# A nanobody against a Polynucleobacter acetyltransferase

The target is ribosomal protein S18-alanine N-acetyltransferase from an unclassified Polynucleobacter, possibly just one domain of it.

Target sequence: MSMQLADLDAVLAIESESHIHPWTRGNFSDSLAAAHWAYCIRPNLDQGKETPGTFLDSHALWAYCILYPAVDELHLLNITVAPKLRKLGLGARIMEAIEGVAAQQKMPRIILEVRATNEPAYALYKKLGYEQIGTRKGYYPANPETGTREDAIVMAKSIKLES

Starting nanobody: EVKLVESGGGLVQPGGSLRLSCAASGSISNLDIMGWYRQTPGKQRDLVADISTQKSTRYGDSVKGRFTISRDNTKNTVYLQMNSLKPEDTAVYYCYGLSIFSGVYWGQGTQVTVSS

Predicted complex (target, then binder):
Amino acid sequence: MSMQLADLDAVLAIESESHIHPWTRGNFSDSLAAAHWAYCIRPNLDQGKETPGTFLDSHALWAYCILYPAVDELHLLNITVAPKLRKLGLGARIMEAIEGVAAQQKMPRIILEVRATNEPAYALYKKLGYEQIGTRKGYYPANPETGTREDAIVMAKSIKLES
Amino acid sequence: EVKLVESGGGLVQPGGSLRLSCAASGSISNLDIMGWYRQTPGKQRDLVADISTQKSTRYGDSVKGRFTISRDNTKNTVYLQMNSLKPEDTAVYYCYGLSIFSGVYWGQGTQVTVSS
């Protein structure tokens, strides 16, 4: 579902639990105003009277992502999965779905930034075939534990285009 | 309106096999991920298996090596071959689909019972 301003309370609740320097409400609303591709992944409960189990029902917002479509590359600006759902490997599934979008839209490349110290995310992107193409020094605000700004690893993956 | 239509459940003896299928019908043209969760009464749903449009698969630990998921993208249909079935595989099996654009969909559930 396309993200709307009405979604931002749920998005910010997950964002604040998920990141050292979470995006602000203003950051999300700016993305919506800039016509970035912003999606919320939710259960579609209207079609079924018998809902999934209580674990899945308690997560009305499963995940969200923010994408910026450039001419020949798709930028992944934010991808976040609700904490209770992270053991389900949804991050990998959502990344594969985004790669499908890039292929369908004839975008031959996805590009993203990740904190050098975010080992789980870096490992996931490597496993999915992303390769480091650069570093942006001091890109992220200071880590509370170290007091120093953190570098971004810039990663990209070439996408096989669909005919 | 999107519907996930499941088939193939039933009663089988231990060591037996079943094949489940699930087809997406209605207005949805693509689901990025399709697969199965299962649930016993009073318990949370557990992942059984799922598969992407690029044929990347995941399996729950308890079914690895016994179950095989496959997908026909042109029919928006997912299949679950369940071999070497055990009594602990008894559950309601729910098909699910995930679309980054339209969210998550659930089938009505099909009962699988493994019993002598």
């Amino acid at each position: 579902m396309s993200m709307q301003l009405a979604d931002l309370d749920a998005v910010l609740a997950i964002e604040s639990e998920s990141h050292i320097h979470p995006w602000t409400r203003g950051n999300f609303s700016d993305s919506l105003a800039a016509a970035h591709w912003a999606y919320c992944i939710r259960p579609n409960l209207d079609q079924g009277k018998e809902t999934p189990g209580t674990f899945l029902d308690s997560h009305a917002l499963w995940a969200y992502c923010i994408l910026y479509p450039a001419v020949d590359e798709l930028h992944l600006l934010n991808i976040t999965v609700a904490p209770k759902l992270r053991k389900l490997g949804l991050g990998a599934r959502i990344m594969e779905a985004i790669e499908g979008v890039a292929a369908q839209q004839k975008m031959p490349r996805i590009i993203l930034e990740v904190r050098a110290t975010n080992e789980p995310a870096y490992a996931l992107y490597k496993k999915l075939g992303y390769e480091q193409i650069g570093t942006r020094k001091g890109y992220y605000p200071a880590n509370p534990e170290t007091g120093t700004r953190e570098d971004a690893i810039v990663m990209a993956k070439s996408i096989k285009l669909e005919s | 309106e999107v519907k996930l239509v499941e088939s193939g459940g039933g009663l089988v003896q231990p060591g037996g096999s079943l094949r489940l299928s699930c087809a997406a019908s209605g207005s949805i043209s693509n689901l990025d991920i399709m697969g199965w969760y299962r649930q016993t009464p009073g318990k949370q749903r557990d992942l059984v298996a799922d598969i992407s449009t690029q044929k990347s698969t995941r399996y729950g630990d308890s079914v690895k090596g016994r179950f095989t998921i496959s997908r026909d993208n042109t029919k928006n249909t997912v299949y679950l071959q369940m071999n070497s079935l055990k009594p602990e595989d008894t559950a309601v099996y729910y098909c699910y689909g995930l679309s980054i654009f339209s969210g998550v969909y659930w089938g009505q559930g099909t009962q699988v019972t493994v019993s002598s």

Structures and outcomes here are computed rather than measured, with each effect judged by comparing modelled interfaces. Numbering runs sequentially along each chain, without an antibody scheme.

The nanobody's CDR2 loop lies against a target helix, where binder Asp50 forms a salt bridge with target Arg93, and binder Ser52 and Ser56 hydrogen-bond to Glu96. CDR1 touches the same helix. In CDR3, Ile100 and Phe101 rest on a hydrophobic patch around target Tyr39, while Val104 pairs its backbone with target Arg42 and Asn44.

Each mutant is built on the working design, the best so far, and compared with it. All mutations are in the binder.

## CDR2 and the end of CDR3

Does Gln54Arg + Tyr105Leu increase binding, decrease it or leave it unchanged?

Prediction: Binding increases, and this becomes the working design. In CDR2, Gln54 only grazes the target, whereas arginine forms salt bridges with target Glu96 and Glu99, despite the positive Lys157 nearby. In CDR3, Leu105 keeps the tyrosine's contact with target Asn44 and adds Gln47. The charge pairing is a plausible cause, though either mutation could contribute.

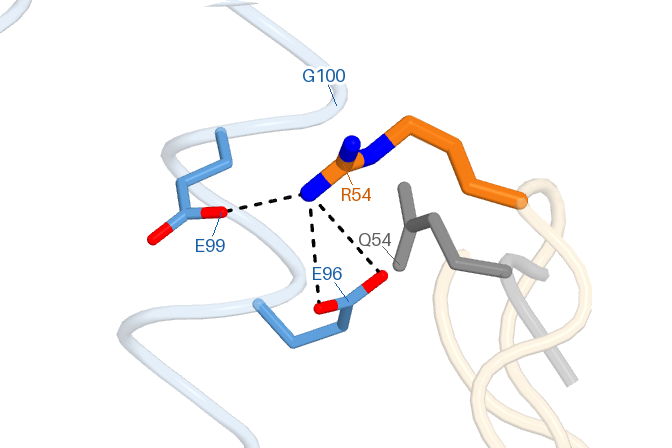
Gln54Arg beside target Glu96, Glu99 and Gly100, with the old side chain gray, the new one orange and target residues blue. Dashes in these pictures mark polar contacts in a single prediction; some don't hold up in repeat predictions, and the text doesn't count them.

If Ser56Arg + Leu105Gln were built, would it beat the working design?

Prediction: Probably not; it falls short. Arg56 still touches target Glu96, but gives up the serine's hydrogen bonds to Arg93 and brings positive charge near Lys157. Gln105 gains a hydrogen bond to target Asn44 while losing Gln47. Either trade could be costly.

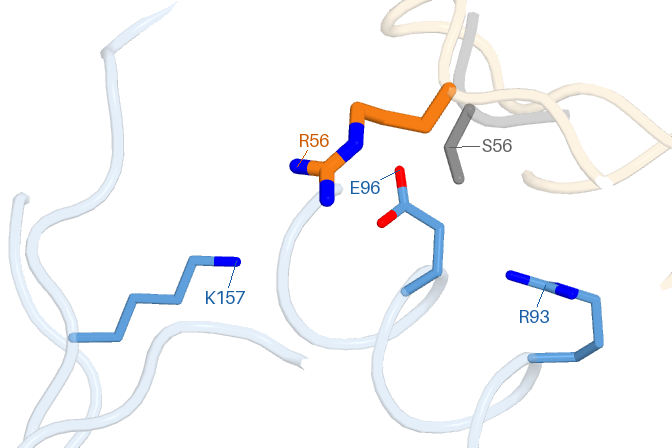
Ser56Arg with target Arg93, Glu96 and Lys157.

Does Asp50Asn + Leu105Asn undermine what the working design does well?

Prediction: Yes, severely. The model finds no reliable binding pose. Neutral asparagine cannot replace Asp50's salt bridge to target Arg93, and Asn105 offers less nonpolar surface than the leucine that lay against Asn44 and Gln47. The two effects cannot be separated.

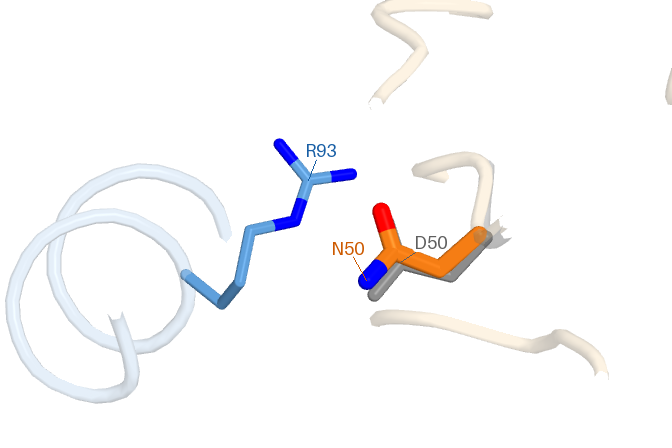
Asp50Asn near target Arg93, laid onto the earlier design's pose.

Is Arg54Phe a gain-of-affinity mutation?

Prediction: No, affinity drops sharply. The salt bridges to target Glu96 and Glu99 vanish, and phenylalanine finds no stable contact in return. Binder Ile33 and Ser52 also stop packing against Glu96. This lone change supports the idea that the acidic patch favors arginine's charge over mere bulk.

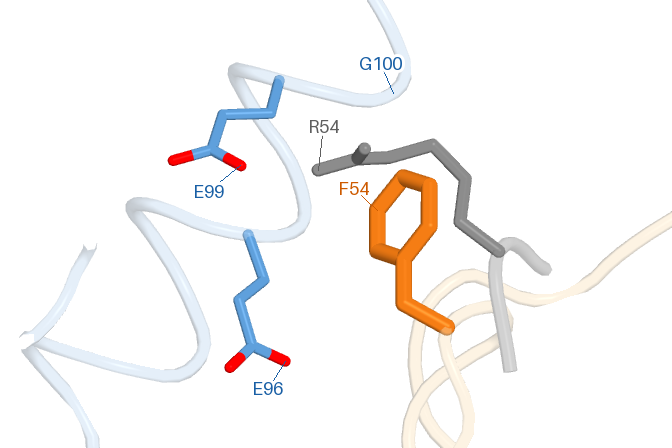
Arg54Phe with target Glu96, Glu99 and Gly100.

## Along the helix and into CDR3

Compared with the working design, does Ser56Thr + Gly103Glu bind better?

Prediction: No, binding declines steeply. Threonine retains a hydroxyl yet hardly reaches target Arg93 or Glu96, perhaps because its extra methyl disturbs the fit. In CDR3, Glu103 lies against target Met1, Arg42 and Asn44, where glycine made little contact, but the added contacts do not rescue the pair.

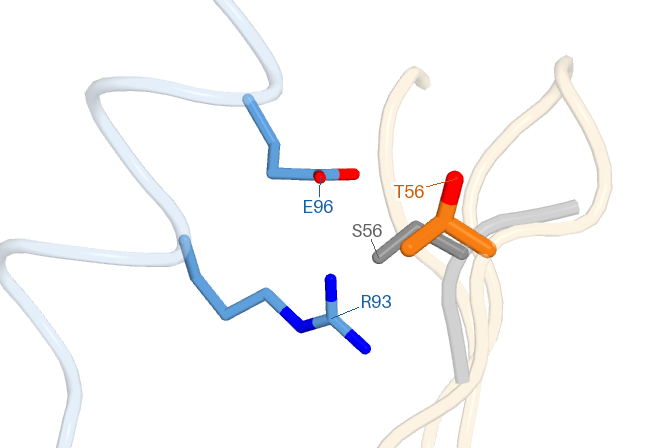
Ser56Thr with target Arg93 and Glu96.

Would ordering Arg54Ser + Ile100Thr give me a better binder?

Prediction: No, a much worse one, with no dependable pose. Serine lacks the reach and charge to pair with target Glu96 and Glu99. Threonine puts a polar group where Ile100 nestled against target Tyr39, Ala97 and Ile98. Both contact patches probably suffer.

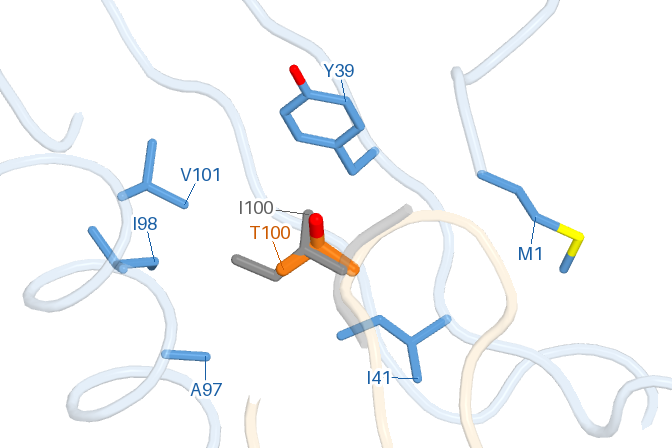
Ile100Thr among target Met1, Tyr39, Ile41, Ala97, Ile98 and Val101, laid onto the earlier design's pose.

Does Asp50Glu raise binding, lower it or leave it unchanged?

Prediction: It lowers binding drastically, leaving no trustworthy pose. Glutamate has the same charge as the aspartate that paired with target Arg93, but is one methylene longer. The site therefore seems sensitive to exactly where the carboxylate sits.

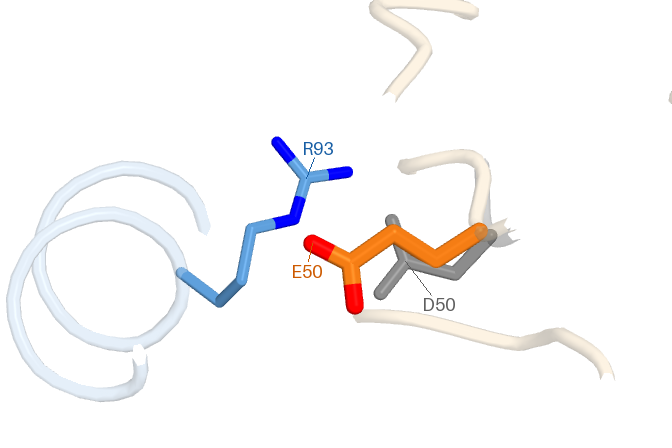
Asp50Glu near target Arg93, laid onto the earlier design's pose.

Would Ser56Asp + Val104Asp, once built, outperform the working design?

Prediction: Probably not; it falls far short, and the model cannot place it reliably. Asp56 would bring negative charge beside target Glu96, where serine sat comfortably. Asp104 would replace a nonpolar contact with target Trp62 and might unsettle the backbone pairing with Arg42 and Asn44.

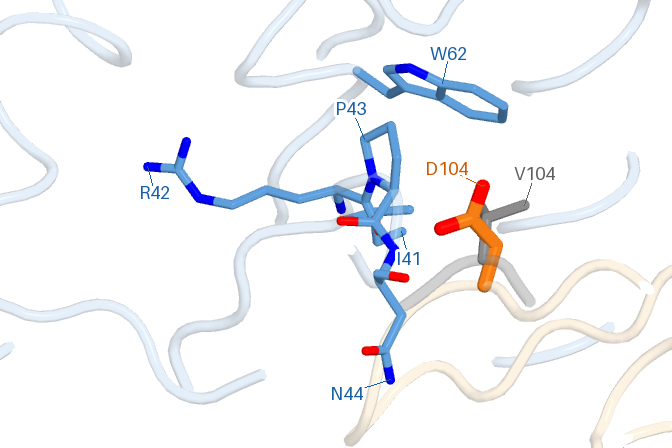
Val104Asp among target Ile41, Arg42, Pro43, Asn44 and Trp62, laid onto the earlier design's pose.

## Where CDR1 and CDR3 meet the target

Does Asp32Thr + Phe101His weaken what the working design has achieved?

Prediction: Yes, badly, and no convincing pose emerges. In CDR1, Asp32 rested on target Ala97, and threonine removes its charge. Phe101 lay against target Tyr39 and Val101, and histidine is a smaller, more polar ring. These modest contacts do not explain so large a loss.

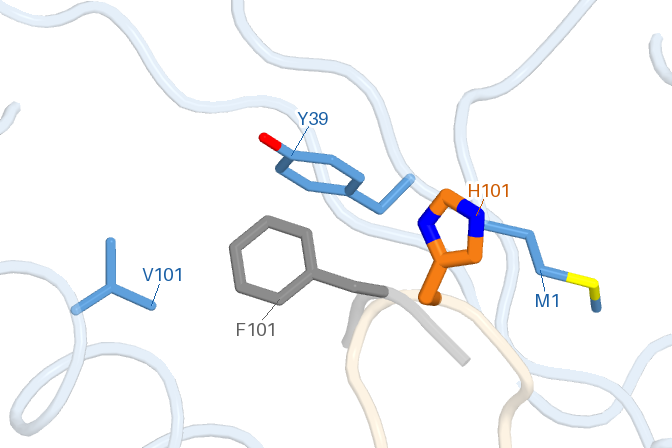
Phe101His near target Met1, Tyr39 and Val101, laid onto the earlier design's pose.

Does Asp32Glu + Phe101Lys bring a gain in affinity?

Prediction: Yes, affinity improves, and both mutations join the working design. The longer Glu32 keeps target Ala97 and reaches target Val101, which binder Ile100 now also touches. Lys101 loses the ring's packing but preserves the backbone hydrogen bond to target Met1. An aromatic ring thus appears dispensable here, although neither mutation can be credited alone.

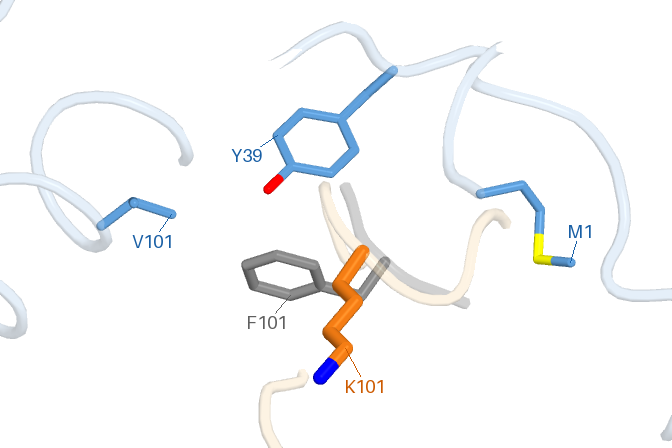
Phe101Lys with target Met1, Tyr39 and Val101.

## The helix's charged face

Set against the working design, does Arg54Lys + Ser56Glu show improved binding?

Prediction: No, binding falls a long way. Lysine is positive, yet forms neither of arginine's salt bridges and only brushes target Ala103 and Lys160. Glu56 loses the serine's hydrogen bonds to target Arg93 and sits near the like-charged Glu96. Arginine's broad, forked tip may matter, but that repulsion could also explain the drop.

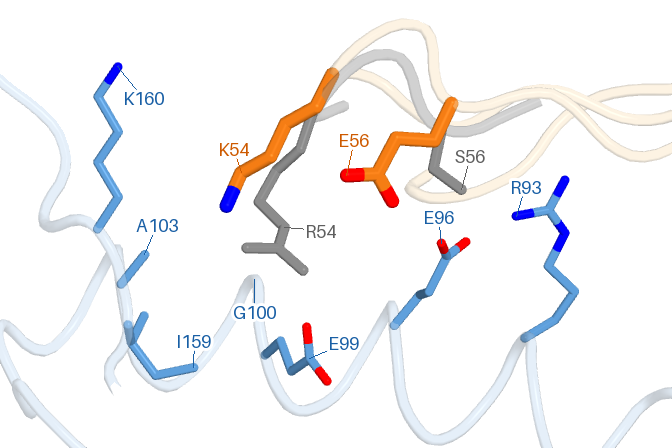
Arg54Lys + Ser56Glu with target residues including Arg93, Glu96, Glu99, Ala103 and Lys160.

Would I get a better binder by ordering Arg54Gln + Leu98Arg?

Prediction: No, a far poorer one that has no reliable pose. Glutamine gives up the salt bridges to target Glu96 and Glu99. In CDR3, arginine puts a large, charged group where Leu98 lightly touched the nonpolar target residues Ile41, Ile94 and Ala97. The starting design docked with Gln54, so Arg98 may well add damage of its own.

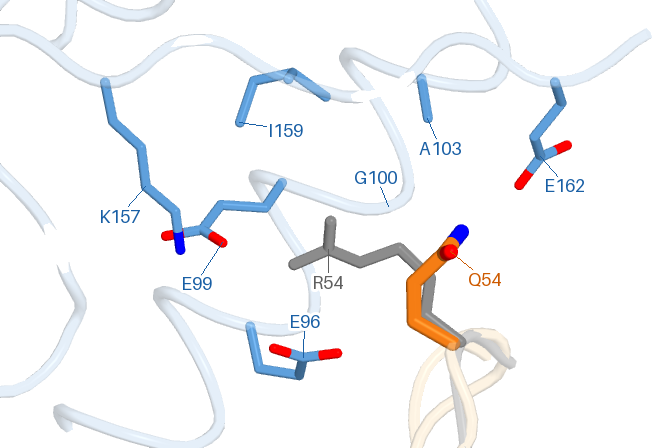
Arg54Gln near target residues including Glu96, Glu99 and Lys157, laid onto the earlier design's pose.

Is binding increased, decreased or unchanged by Ser56Tyr + Arg58Glu?

Prediction: Decreased. Tyr56 touches target Glu96 but loses the hydrogen bonds to Arg93. Binder Arg58 lay against Arg93 despite their like charges, and hydrogen-bonded to the backbone of target Leu88. Glutamate looks like a natural partner for Arg93, yet scarcely reaches it and loses the Leu88 bond. Opposite charges presumably help little without suitable geometry.

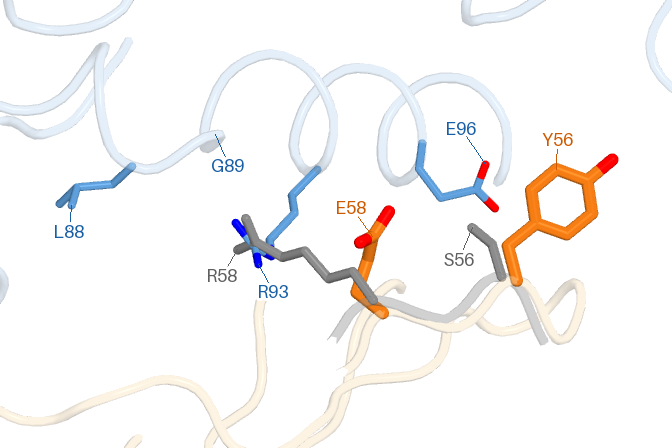
Ser56Tyr + Arg58Glu with target Leu88, Gly89, Arg93 and Glu96.

Supposing Ile51Tyr were made, would it bind better than the working design?

Prediction: Probably not; it trails by a wide margin. Ile51 makes only glancing contact with target Arg93, and tyrosine makes no lasting contact. The effect looks indirect: binder Arg54 loses its salt bridge to Glu96, and binder Glu32 slips off target Val101. The bulky ring may shift CDR2.

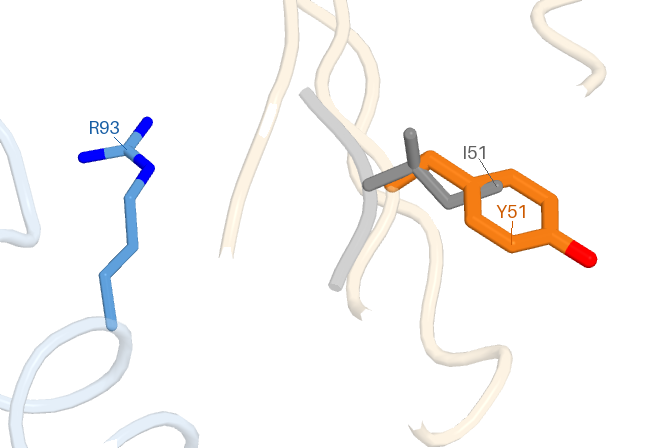
Ile51Tyr with target Arg93.

## The CDR1 edge

Does Asn30Arg undercut the working design's hold on the target?

Prediction: No, it builds on it, and the mutation is kept. Asn30 barely reaches target Gln104, while the longer arginine packs against it and forms a salt bridge with Glu162, near the target's C-terminus. As the only change, it earns the credit, probably by recruiting an acidic partner at the rim.

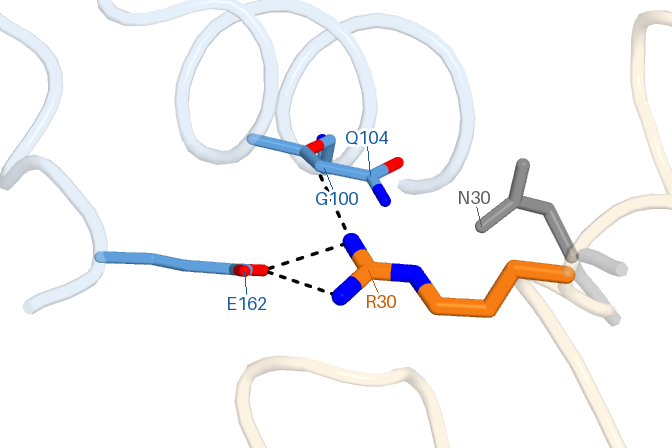
Asn30Arg with target Gly100, Gln104 and Glu162.

## What this target wants

The best design carries Asn30Arg + Asp32Glu + Gln54Arg + Phe101Lys + Tyr105Leu. It is predicted to bind far better than the start, with a confidently modelled interface.

Final sequence: EVKLVESGGGLVQPGGSLRLSCAASGSISRLEIMGWYRQTPGKQRDLVADISTRKSTRYGDSVKGRFTISRDNTKNTVYLQMNSLKPEDTAVYYCYGLSIKSGVLWGQGTQVTVSS

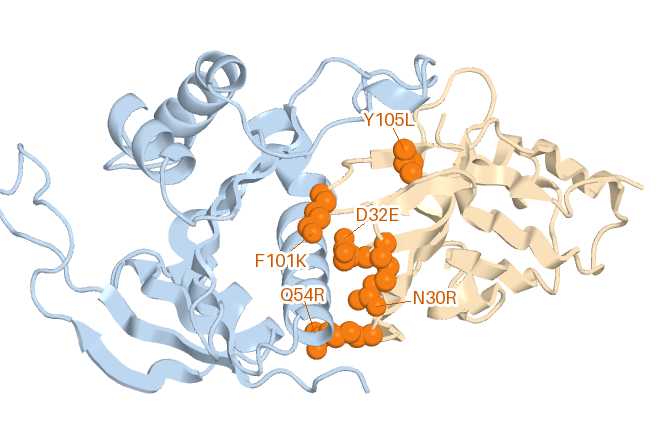
The whole final complex, with the target pale blue, the binder pale orange and side chains that differ from the start as orange spheres.

The predictions favor precisely placed charges on the binder: Asp50 against target Arg93, Arg54 against Glu96 and Glu99, and Arg30 against Glu162. Single mutants support all three. Along the helix they also favor the small, hydrogen-bonding Ser56 and the long Arg58, though these were only changed in pairs.

In CDR3, the models favor nonpolar Ile100 on the target's Tyr39 patch and Val104 against Trp62, with backbone hydrogen bonds to Met1, Arg42 and Asn44 intact. Leu105, Lys101 and CDR1's Glu32 suit the interface too, but these preferences all rest on paired mutations.

The clearest things to avoid are a longer acid at binder position 50, an aromatic ring at 54 and tyrosine at 51. Paired mutants also argue against replacing Ser56 or putting polar groups at 98, 100 and 104. In these predictions, the target rewards a side chain's reach and shape as well as its charge.